# Side-chain swaps in an antibody Fv against DnaJ

The target was the chaperone protein DnaJ from Caeruleovirus, possibly a single domain of it: MIRIKTGCEQCKGEGYVRVSLDGSMKCGACEGTGFKVEMNVTQFEYMKVPVHKLVEPHYHQLDVKKLNELGSEGWELVVVASGEYIFKRENLQI

The starting Fv, numbered sequentially along each chain: VH: EVQLQQSGAELVKPGASVKLSCTASGFSISTFYMHWVKQRPEQGLEWIGRIYPLVDVIKYDPKFQGKATITADTSSNAAYLQLSSLTSEDTAVYFCARDSKELDYWGQGTLVTVSS VL: DIVLTQSPASLAVSLGQRATISCRASESVSLGGVNYLHWYQQKPGQPPKLLIYRASNLESGIPTRFSGSGSRTDFTLTINPVEADDVATYYCQQSRSDPRAFGGGTKLEIK

Computed backbone of the complex, before any changes:
């Protein structure tokens, strides 16, 4: 999580939004009560795993059991690059 | 219920090696980073490194490269720290810790004493 | 490597008063608005115990008289009111960059 304070374009009684076209509108997201709208930019941590650590010994194929175990802890396979599997997961929330 | 039980105190001679164990109960170590931390009597805490046991991904502080070897055995639910070429500078308490939100559970520590 | 400097090295506080412990990082421990600075309590003969993570989040089971604040390079652990059970050494720790690092510690004593 990043606590991006979305300076809420919508807000408590600020009543202005994008003015690129000469218009201002009341913020609808916060009902005009304020903008402490936490716009969460999802944050990730990454882990690189050498290909040989994730291959089944007998078949030289990706070990799905290990993938499922990683998945149970939130790891998502992103890409294979330079002989490594690259995983990401969301940073722990509070 | 989550516990990390470390092996007993070691008295060893300079130049020898020692292997410390950290056995977990109440959770599986396979999908948690397991860390090792050194604490010398007159000094604070030093991070040695960590391992992700399921896939054997390990990272060390460069200061411990060559000195420390971290391993894990998921079948015995234990992490290990091996220290080689022991000197008096290695006399310390060594802790293992689980990384969840941060280092939230710690073992009781293992005292290693290196004496001639 | 990020170096963490704690001050003071030791602190004597009367029961019921406020204790303030500082931790300064040699470079920012912030990434994406999250401060990767944590606080631990260690009593003699015991392992460290996590108190505060990510600068200001109270770990489960820790009394609300412990609080953390700060950002980027300057952080503070506050204990208010101080109780007898708080006699310990307190460490800050950063997890923004490897190698992880701990501060030198602050011993808290009761006057």

All structures and changes in binding were predicted by computation, and none was checked by experiment.

## 1. Heavy-chain Thr31His

Heavy-chain Thr31, in CDR-H1, rested against Glu73 on a target helix. With histidine there, the mutant underperformed the starting design in silico and was dropped. It could not be placed reliably on the target, so its contacts offered no explanation.

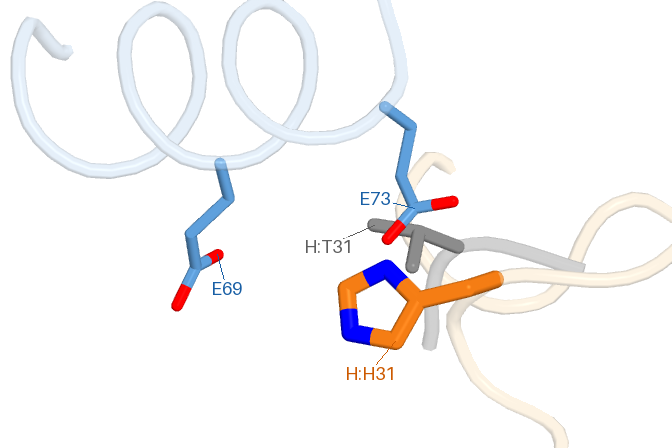
Heavy-chain Thr31His near target Glu69 and Glu73, with the old side chain gray, the new one orange and target residues blue. In every panel, a dashed line is a polar contact in that particular model; the text follows the consensus of the predictions, so the two can differ.

## 2. Heavy-chain Phe32Glu

The neighboring heavy-chain Phe32 had no consistent contact with the target. Swapping it for glutamate was predicted to weaken binding greatly, and the starting design stayed. The mutant's pose was uncertain, but a negative charge near target Glu73, or lost aromatic support for the loop, could have been responsible.

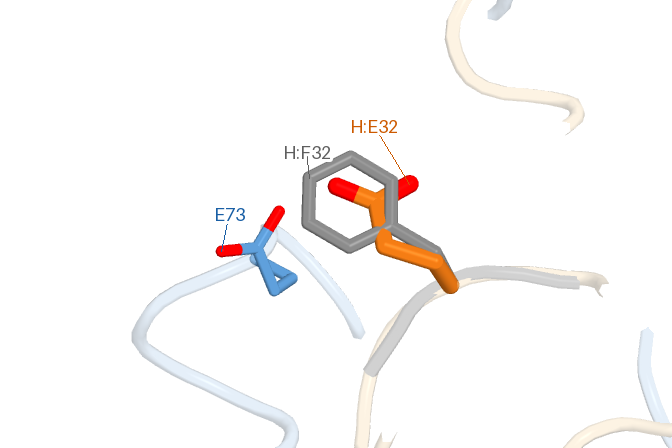
Heavy-chain Phe32Glu near target Glu73, with the mutant overlaid on the earlier design's pose.

## 3. Heavy-chain Val57Gly + light-chain Tyr36Trp

Heavy-chain Val57, in CDR-H2, lay against Val49 on a target strand, while light-chain Tyr36, in CDR-L1, hydrogen-bonded to target Gln43 and Asn91. The double mutant was predicted to bind far worse and was set aside. No dependable pose emerged. Glycine removes a hydrophobic side chain and tryptophan replaces a hydroxyl with bulk, so either swap could have done the damage.

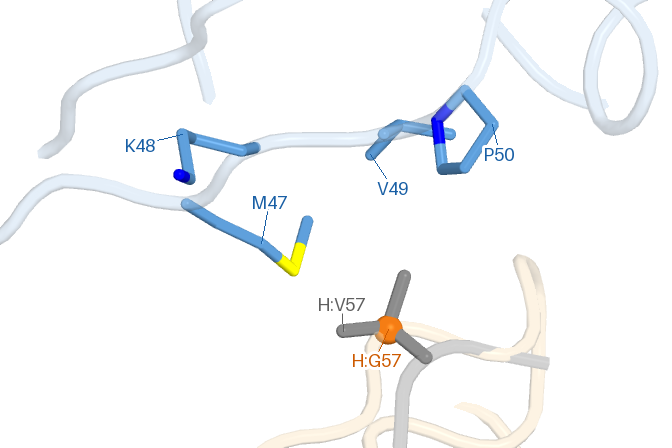
Heavy-chain Val57Gly beside target Met47, Lys48, Val49 and Pro50.

## 4. Heavy-chain Asp99Thr

Heavy-chain Asp99, in CDR-H3, made no lasting contact with the target. The threonine mutant far outperformed the start in silico and became the working design.

Thr99 only grazed target Gln93 and Ile94, at the end of the target chain. The gains lay elsewhere: heavy-chain Tyr33 hydrogen-bonded to target Glu45 and leaned on Trp75, and light-chain Val34 met target Gln43. A small, branched, uncharged residue may have suited the space beside the target's tail and let the surrounding loops settle.

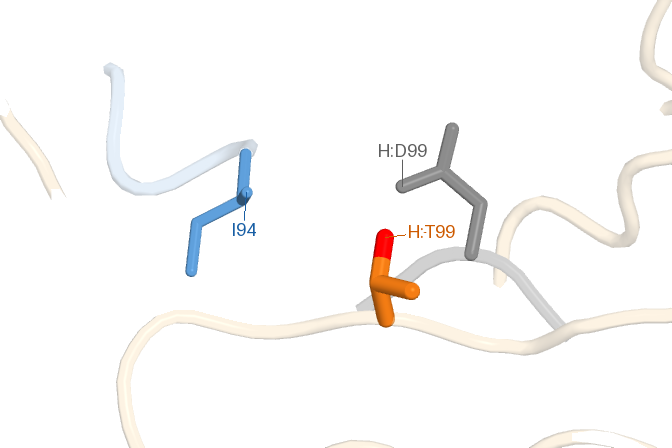
Heavy-chain Asp99Thr next to target Ile94.

## 5. Heavy-chain Thr99Asn

This swap put asparagine in place of the threonine that brushed target Gln93 and Ile94. Binding was predicted to weaken sharply, so Thr99 was retained.

Asn99 had no stable contact, and heavy-chain Tyr33 lost target Glu45 and Trp75, although light-chain Arg54 gained a hydrogen bond to target Gln93. Asparagine is neutral but shaped like aspartate, so removing the charge was apparently not enough. Threonine's branching and methyl group probably mattered.

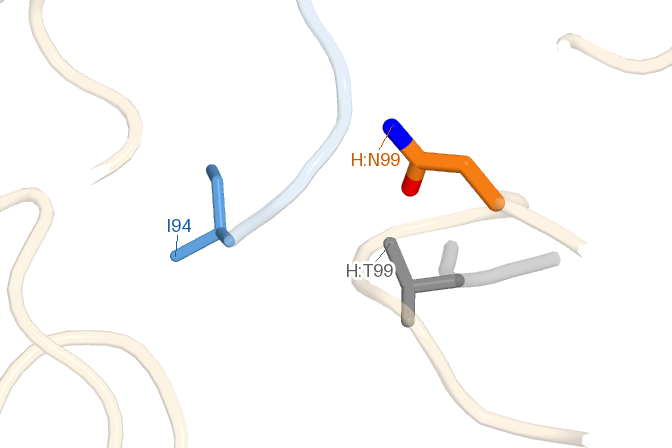
Heavy-chain Thr99Asn next to target Ile94.

## 6. Light-chain Ser95Leu

Light-chain Ser95, in CDR-L3, sat against target Ile94. The leucine mutant underperformed the working design in silico and was not kept.

Leu95 made only glancing contact with target Gln93. Light-chain His38 also lost target Ile94, and heavy-chain Tyr33 lost target Trp75. Leucine might seem a natural partner for isoleucine, but its bulk probably crowded the tail out of position.

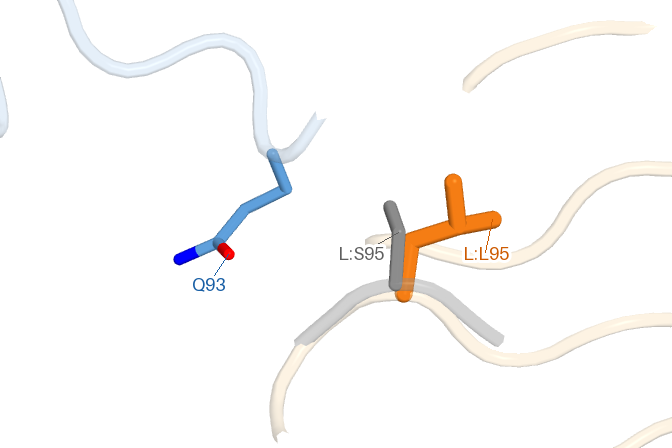
Light-chain Ser95Leu near target Gln93, with the old binder overlaid on the new pose.

## 7. Light-chain Arg54Ser

In the working design, light-chain Arg54 of CDR-L2 lightly touched target Leu92, Gln93 and Ile94. With serine, the Fv was predicted to bind much worse, and arginine stayed.

Ser54 did not engage the target. Heavy-chain Tyr33 lost target Glu45 and Trp75, and light-chain Tyr36 came away from target Asn91. Arginine's faint contacts hardly explained so large a loss, though its reach and positive charge may have helped hold the tail.

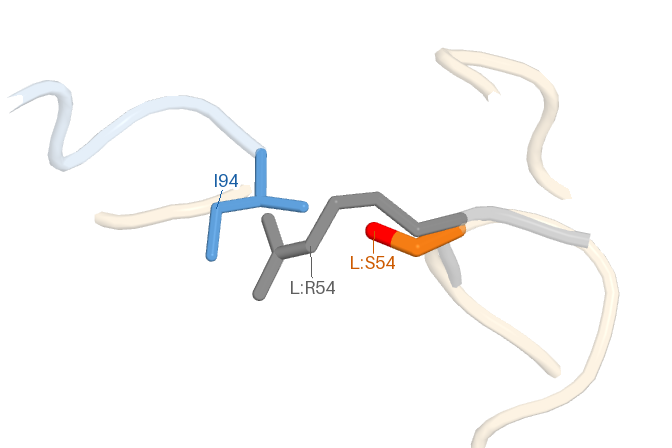
Light-chain Arg54Ser near target Ile94, with the old binder overlaid on the new pose.

## 8. Heavy-chain Ser30Ile

Heavy-chain Ser30, in CDR-H1, just reached target Glu69. Isoleucine was predicted to weaken binding, and the swap was discarded.

Ile30 touched that glutamate no more firmly. Heavy-chain Tyr52 lost its packing against target Trp75, while the light chain gained contacts with target Gln43, Asn91 and Leu92. These mixed changes gave no clear cause, but the added hydrophobic surface seemed to find no partner.

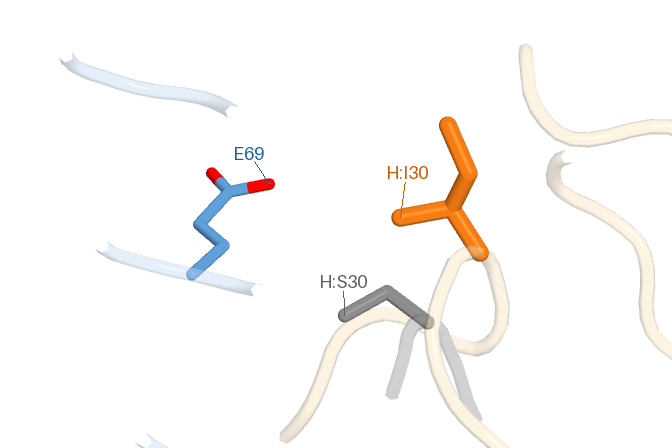
Heavy-chain Ser30Ile beside target Glu69.

## 9. Heavy-chain Leu54Lys

Heavy-chain Leu54, in CDR-H2, nestled against Lys66, Glu69 and Leu70 of the target helix. The lysine mutant underperformed by a wide margin in silico, leaving the working design unchanged.

Its pose could not be established. Despite the nearby target glutamates, this spot probably called for a nonpolar side chain: lysine would bring a charge against target Leu70 and close to the like-charged Lys66.

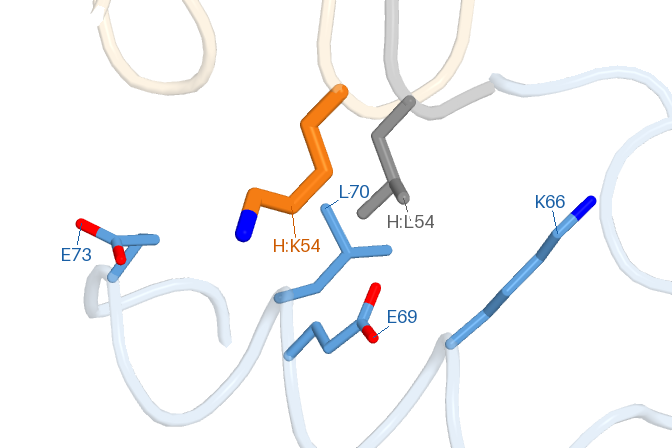
Heavy-chain Leu54Lys among target Lys66, Glu69, Leu70 and Glu73.

## 10. Heavy-chain Thr31Phe

Heavy-chain Thr31 now contacted both Glu69 and Glu73 on the target. Phenylalanine was predicted to strengthen binding, and this mutant became the working design.

Phe31 lay across target Lys66, Glu69 and Leu70. Light-chain Leu31, Gly32 and Tyr36 gained contacts with target Gln43, Val41 and Asn91, respectively. In exchange, heavy-chain Tyr33 and Tyr52 gave up packing on target Trp75, and Tyr52 also left target Leu70. The large nonpolar ring probably covered the leucine and the aliphatic stems of its charged neighbors better than threonine or histidine could.

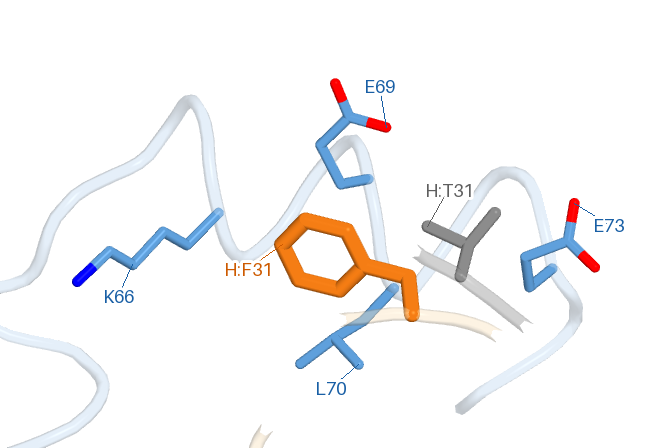
Heavy-chain Thr31Phe beside target Lys66, Glu69, Leu70 and Glu73.

## 11. Heavy-chain Phe31Gln

Glutamine replaced the ring that covered target Lys66, Glu69 and Leu70. The mutant was predicted to bind far worse, so Phe31 remained.

The pose shifted, and Gln31 lay against target Glu73 instead. CDR-H2 picked up contacts with target Lys53, Glu69 and Leu70, but heavy-chain Phe32 lost target Glu73 and heavy-chain Tyr33 lost target Glu45 and Gln93. A flexible polar side chain seemed unable to anchor the loop on the same patch.

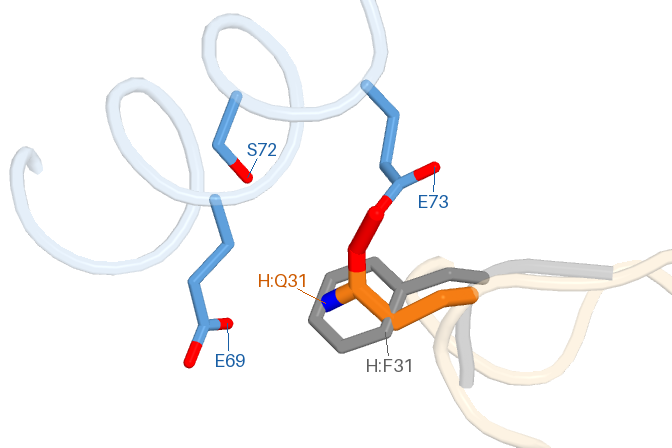
Heavy-chain Phe31Gln near target Glu69, Ser72 and Glu73, with the old binder overlaid on the new pose.

## 12. Heavy-chain Phe31His

Histidine offered a smaller, polar ring in place of Phe31 and its contacts with target Lys66, Glu69 and Leu70. In silico it underperformed heavily, and phenylalanine was again kept.

His31 hydrogen-bonded to target Glu73 and displaced heavy-chain Phe32 as a partner of that residue. CDR-H2 gained some packing, while CDR-L1 lost contacts with target Val41 and Gln43. The new hydrogen bond, probably competing with water, appeared to be a poor trade for covering target Leu70 with a nonpolar ring.

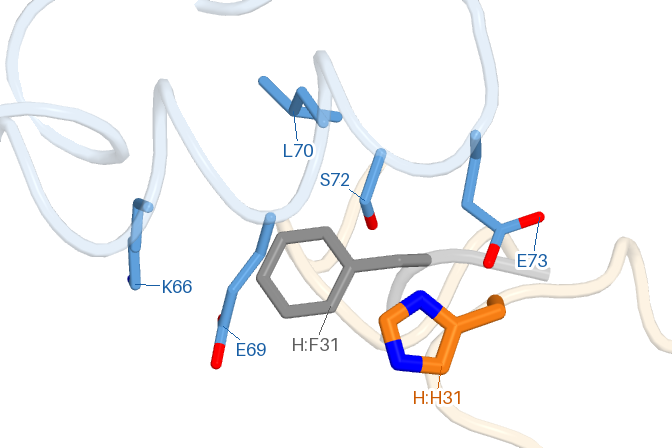
Heavy-chain Phe31His beside target Lys66, Glu69, Leu70, Ser72 and Glu73.

## 13. Heavy-chain Phe32Glu

In the current working design, heavy-chain Phe32 leaned on target Glu73. Swapping in glutamate was predicted to weaken binding severely, and the mutant was rejected.

Glu32 made no persistent contact, and the only gain was light-chain Val34 meeting target Gln43. As in mutant 2, the likely causes were the missing ring and repulsion from an acidic stretch of the target helix.

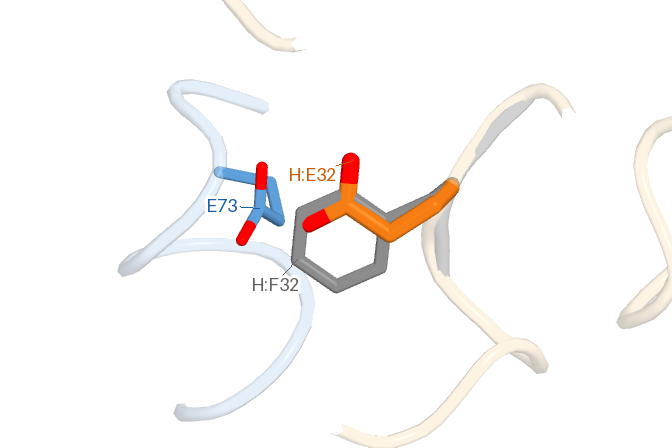
Heavy-chain Phe32Glu near target Glu73.

## 14. Heavy-chain Glu102Ile + light-chain Tyr53Arg

Heavy-chain Glu102, in CDR-H3, skimmed target Ile94, and the light-chain framework residue Tyr53 packed against it. The double mutant was predicted to bind about as well as the working design and was not adopted.

Ile102 made no regular contact, whereas Arg53 kept the packing, perhaps through its aliphatic stem. Light-chain Gln93 gained target Ile94 as heavy-chain Lys101 lost target Leu92. Both positions may be tolerant, or the swaps may have offset each other.

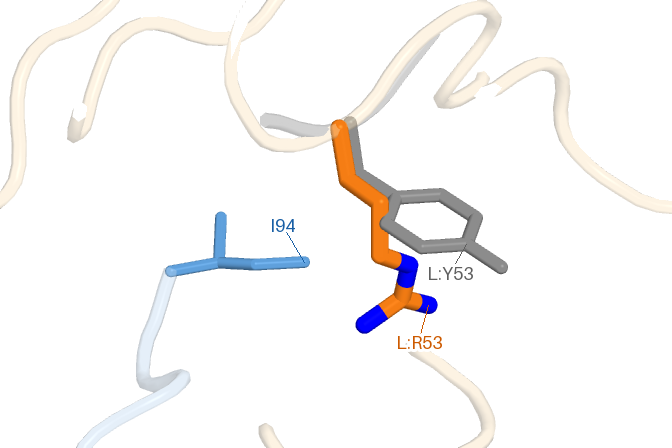
Light-chain Tyr53Arg against target Ile94.

## 15. Heavy-chain Lys101Arg + Leu103Thr

In CDR-H3, Lys101 rested on target Leu92 and Leu103 had marginal contact with target Ile94. Together the swaps outperformed the working design in silico, and both were carried forward.

Arg101 kept target Leu92, added packing on Glu73 and hydrogen-bonded to the backbone of Ser72, bridging the target's helix and tail. Thr103 remained marginal, while heavy-chain Thr99 settled onto target Ile94. Arginine's broad, hydrogen-donating tip offered a plausible explanation, but neither swap was tried alone, so the credit belonged to the pair.

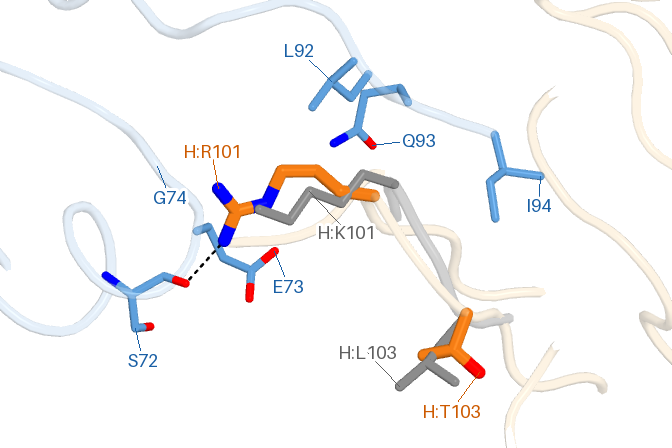
Heavy-chain Lys101Arg + Leu103Thr with target Ser72, Glu73, Gly74, Leu92, Gln93 and Ile94.

## 16. Light-chain Arg54Val

Light-chain Arg54 now lay along target Leu92 and hydrogen-bonded to its backbone. The valine mutant was predicted to bind much worse and was abandoned.

Val54 fell short of the target. Heavy-chain Thr99 and Ser100 lost target Ile94, and heavy-chain Arg101 lost its bond to target Ser72. Neither serine nor valine could replace arginine, suggesting that a long hydrogen-bond donor helped position the tail for CDR-H3.

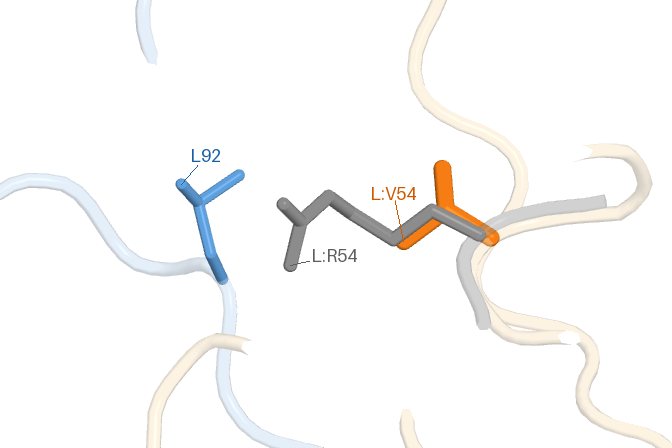
Light-chain Arg54Val near target Leu92.

## 17. Heavy-chain Phe31His

With the revised CDR-H3 in place, heavy-chain Phe31 still covered target Lys66, Glu69 and Leu70. Histidine was predicted to weaken binding, though by less than in mutant 12, and Phe31 stayed.

His31 touched target Glu69 and Glu73 but missed Leu70. Heavy-chain Leu54, Thr99 and Arg101 lost contacts with target Val49, Ile94 and Ser72, respectively. Once more, the polar ring seemed to prefer the glutamates to the nonpolar patch.

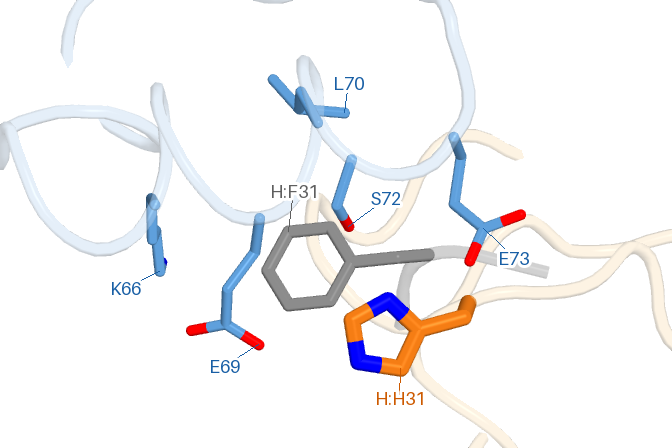
Heavy-chain Phe31His beside target Lys66, Glu69, Leu70, Ser72 and Glu73.

## The resulting design

The best design was mutant 15, carrying heavy-chain Thr31Phe + Asp99Thr + Lys101Arg + Leu103Thr with the light chain unchanged. It was predicted to bind far better than the start, through a confidently modelled interface.

Its sequence: VH: EVQLQQSGAELVKPGASVKLSCTASGFSISFFYMHWVKQRPEQGLEWIGRIYPLVDVIKYDPKFQGKATITADTSSNAAYLQLSSLTSEDTAVYFCARTSRETDYWGQGTLVTVSS VL: DIVLTQSPASLAVSLGQRATISCRASESVSLGGVNYLHWYQQKPGQPPKLLIYRASNLESGIPTRFSGSGSRTDFTLTINPVEADDVATYYCQQSRSDPRAFGGGTKLEIK

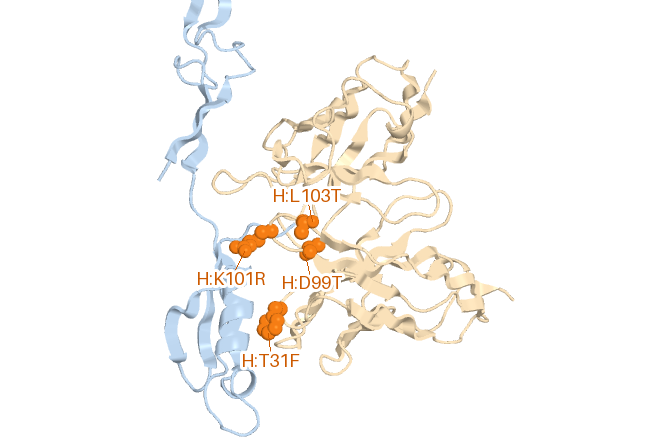
The whole final complex, with the target pale blue, the binder pale orange and side chains that differ from the start as orange spheres.

## What this target wants from a binder

Along the target helix from Lys66 to Glu73, the predictions favored nonpolar packing despite the many charges. That meant phenylalanine at heavy-chain positions 31 and 32 and leucine at 54. Heavy-chain Tyr33 and Tyr52 hydrogen-bonded to target Glu45 and Trp75, and heavy-chain Val55 covered target Met47 and Val49, although none of these binder residues was varied.

At the target's tail, Asn91 to Ile94, the predictions favored compact side chains close in and long donors reaching for the backbone. Heavy-chain Thr99 and light-chain Ser95 filled the first role. Light-chain Arg54 filled the second, as did heavy-chain Arg101, which was supported only together with Thr103. Light-chain Tyr36 and Arg100 also bonded to the tail's backbone. If the full protein continues past Ile94, this part of the interface could differ.

The predictions argued against histidine or glutamine at heavy-chain 31, glutamate at 32, lysine at 54, and aspartate or asparagine at 99. They also disfavored bulky aliphatic residues at heavy-chain 30 and light-chain 95, short residues at light-chain 54, and the combination of heavy-chain Val57Gly with light-chain Tyr36Trp.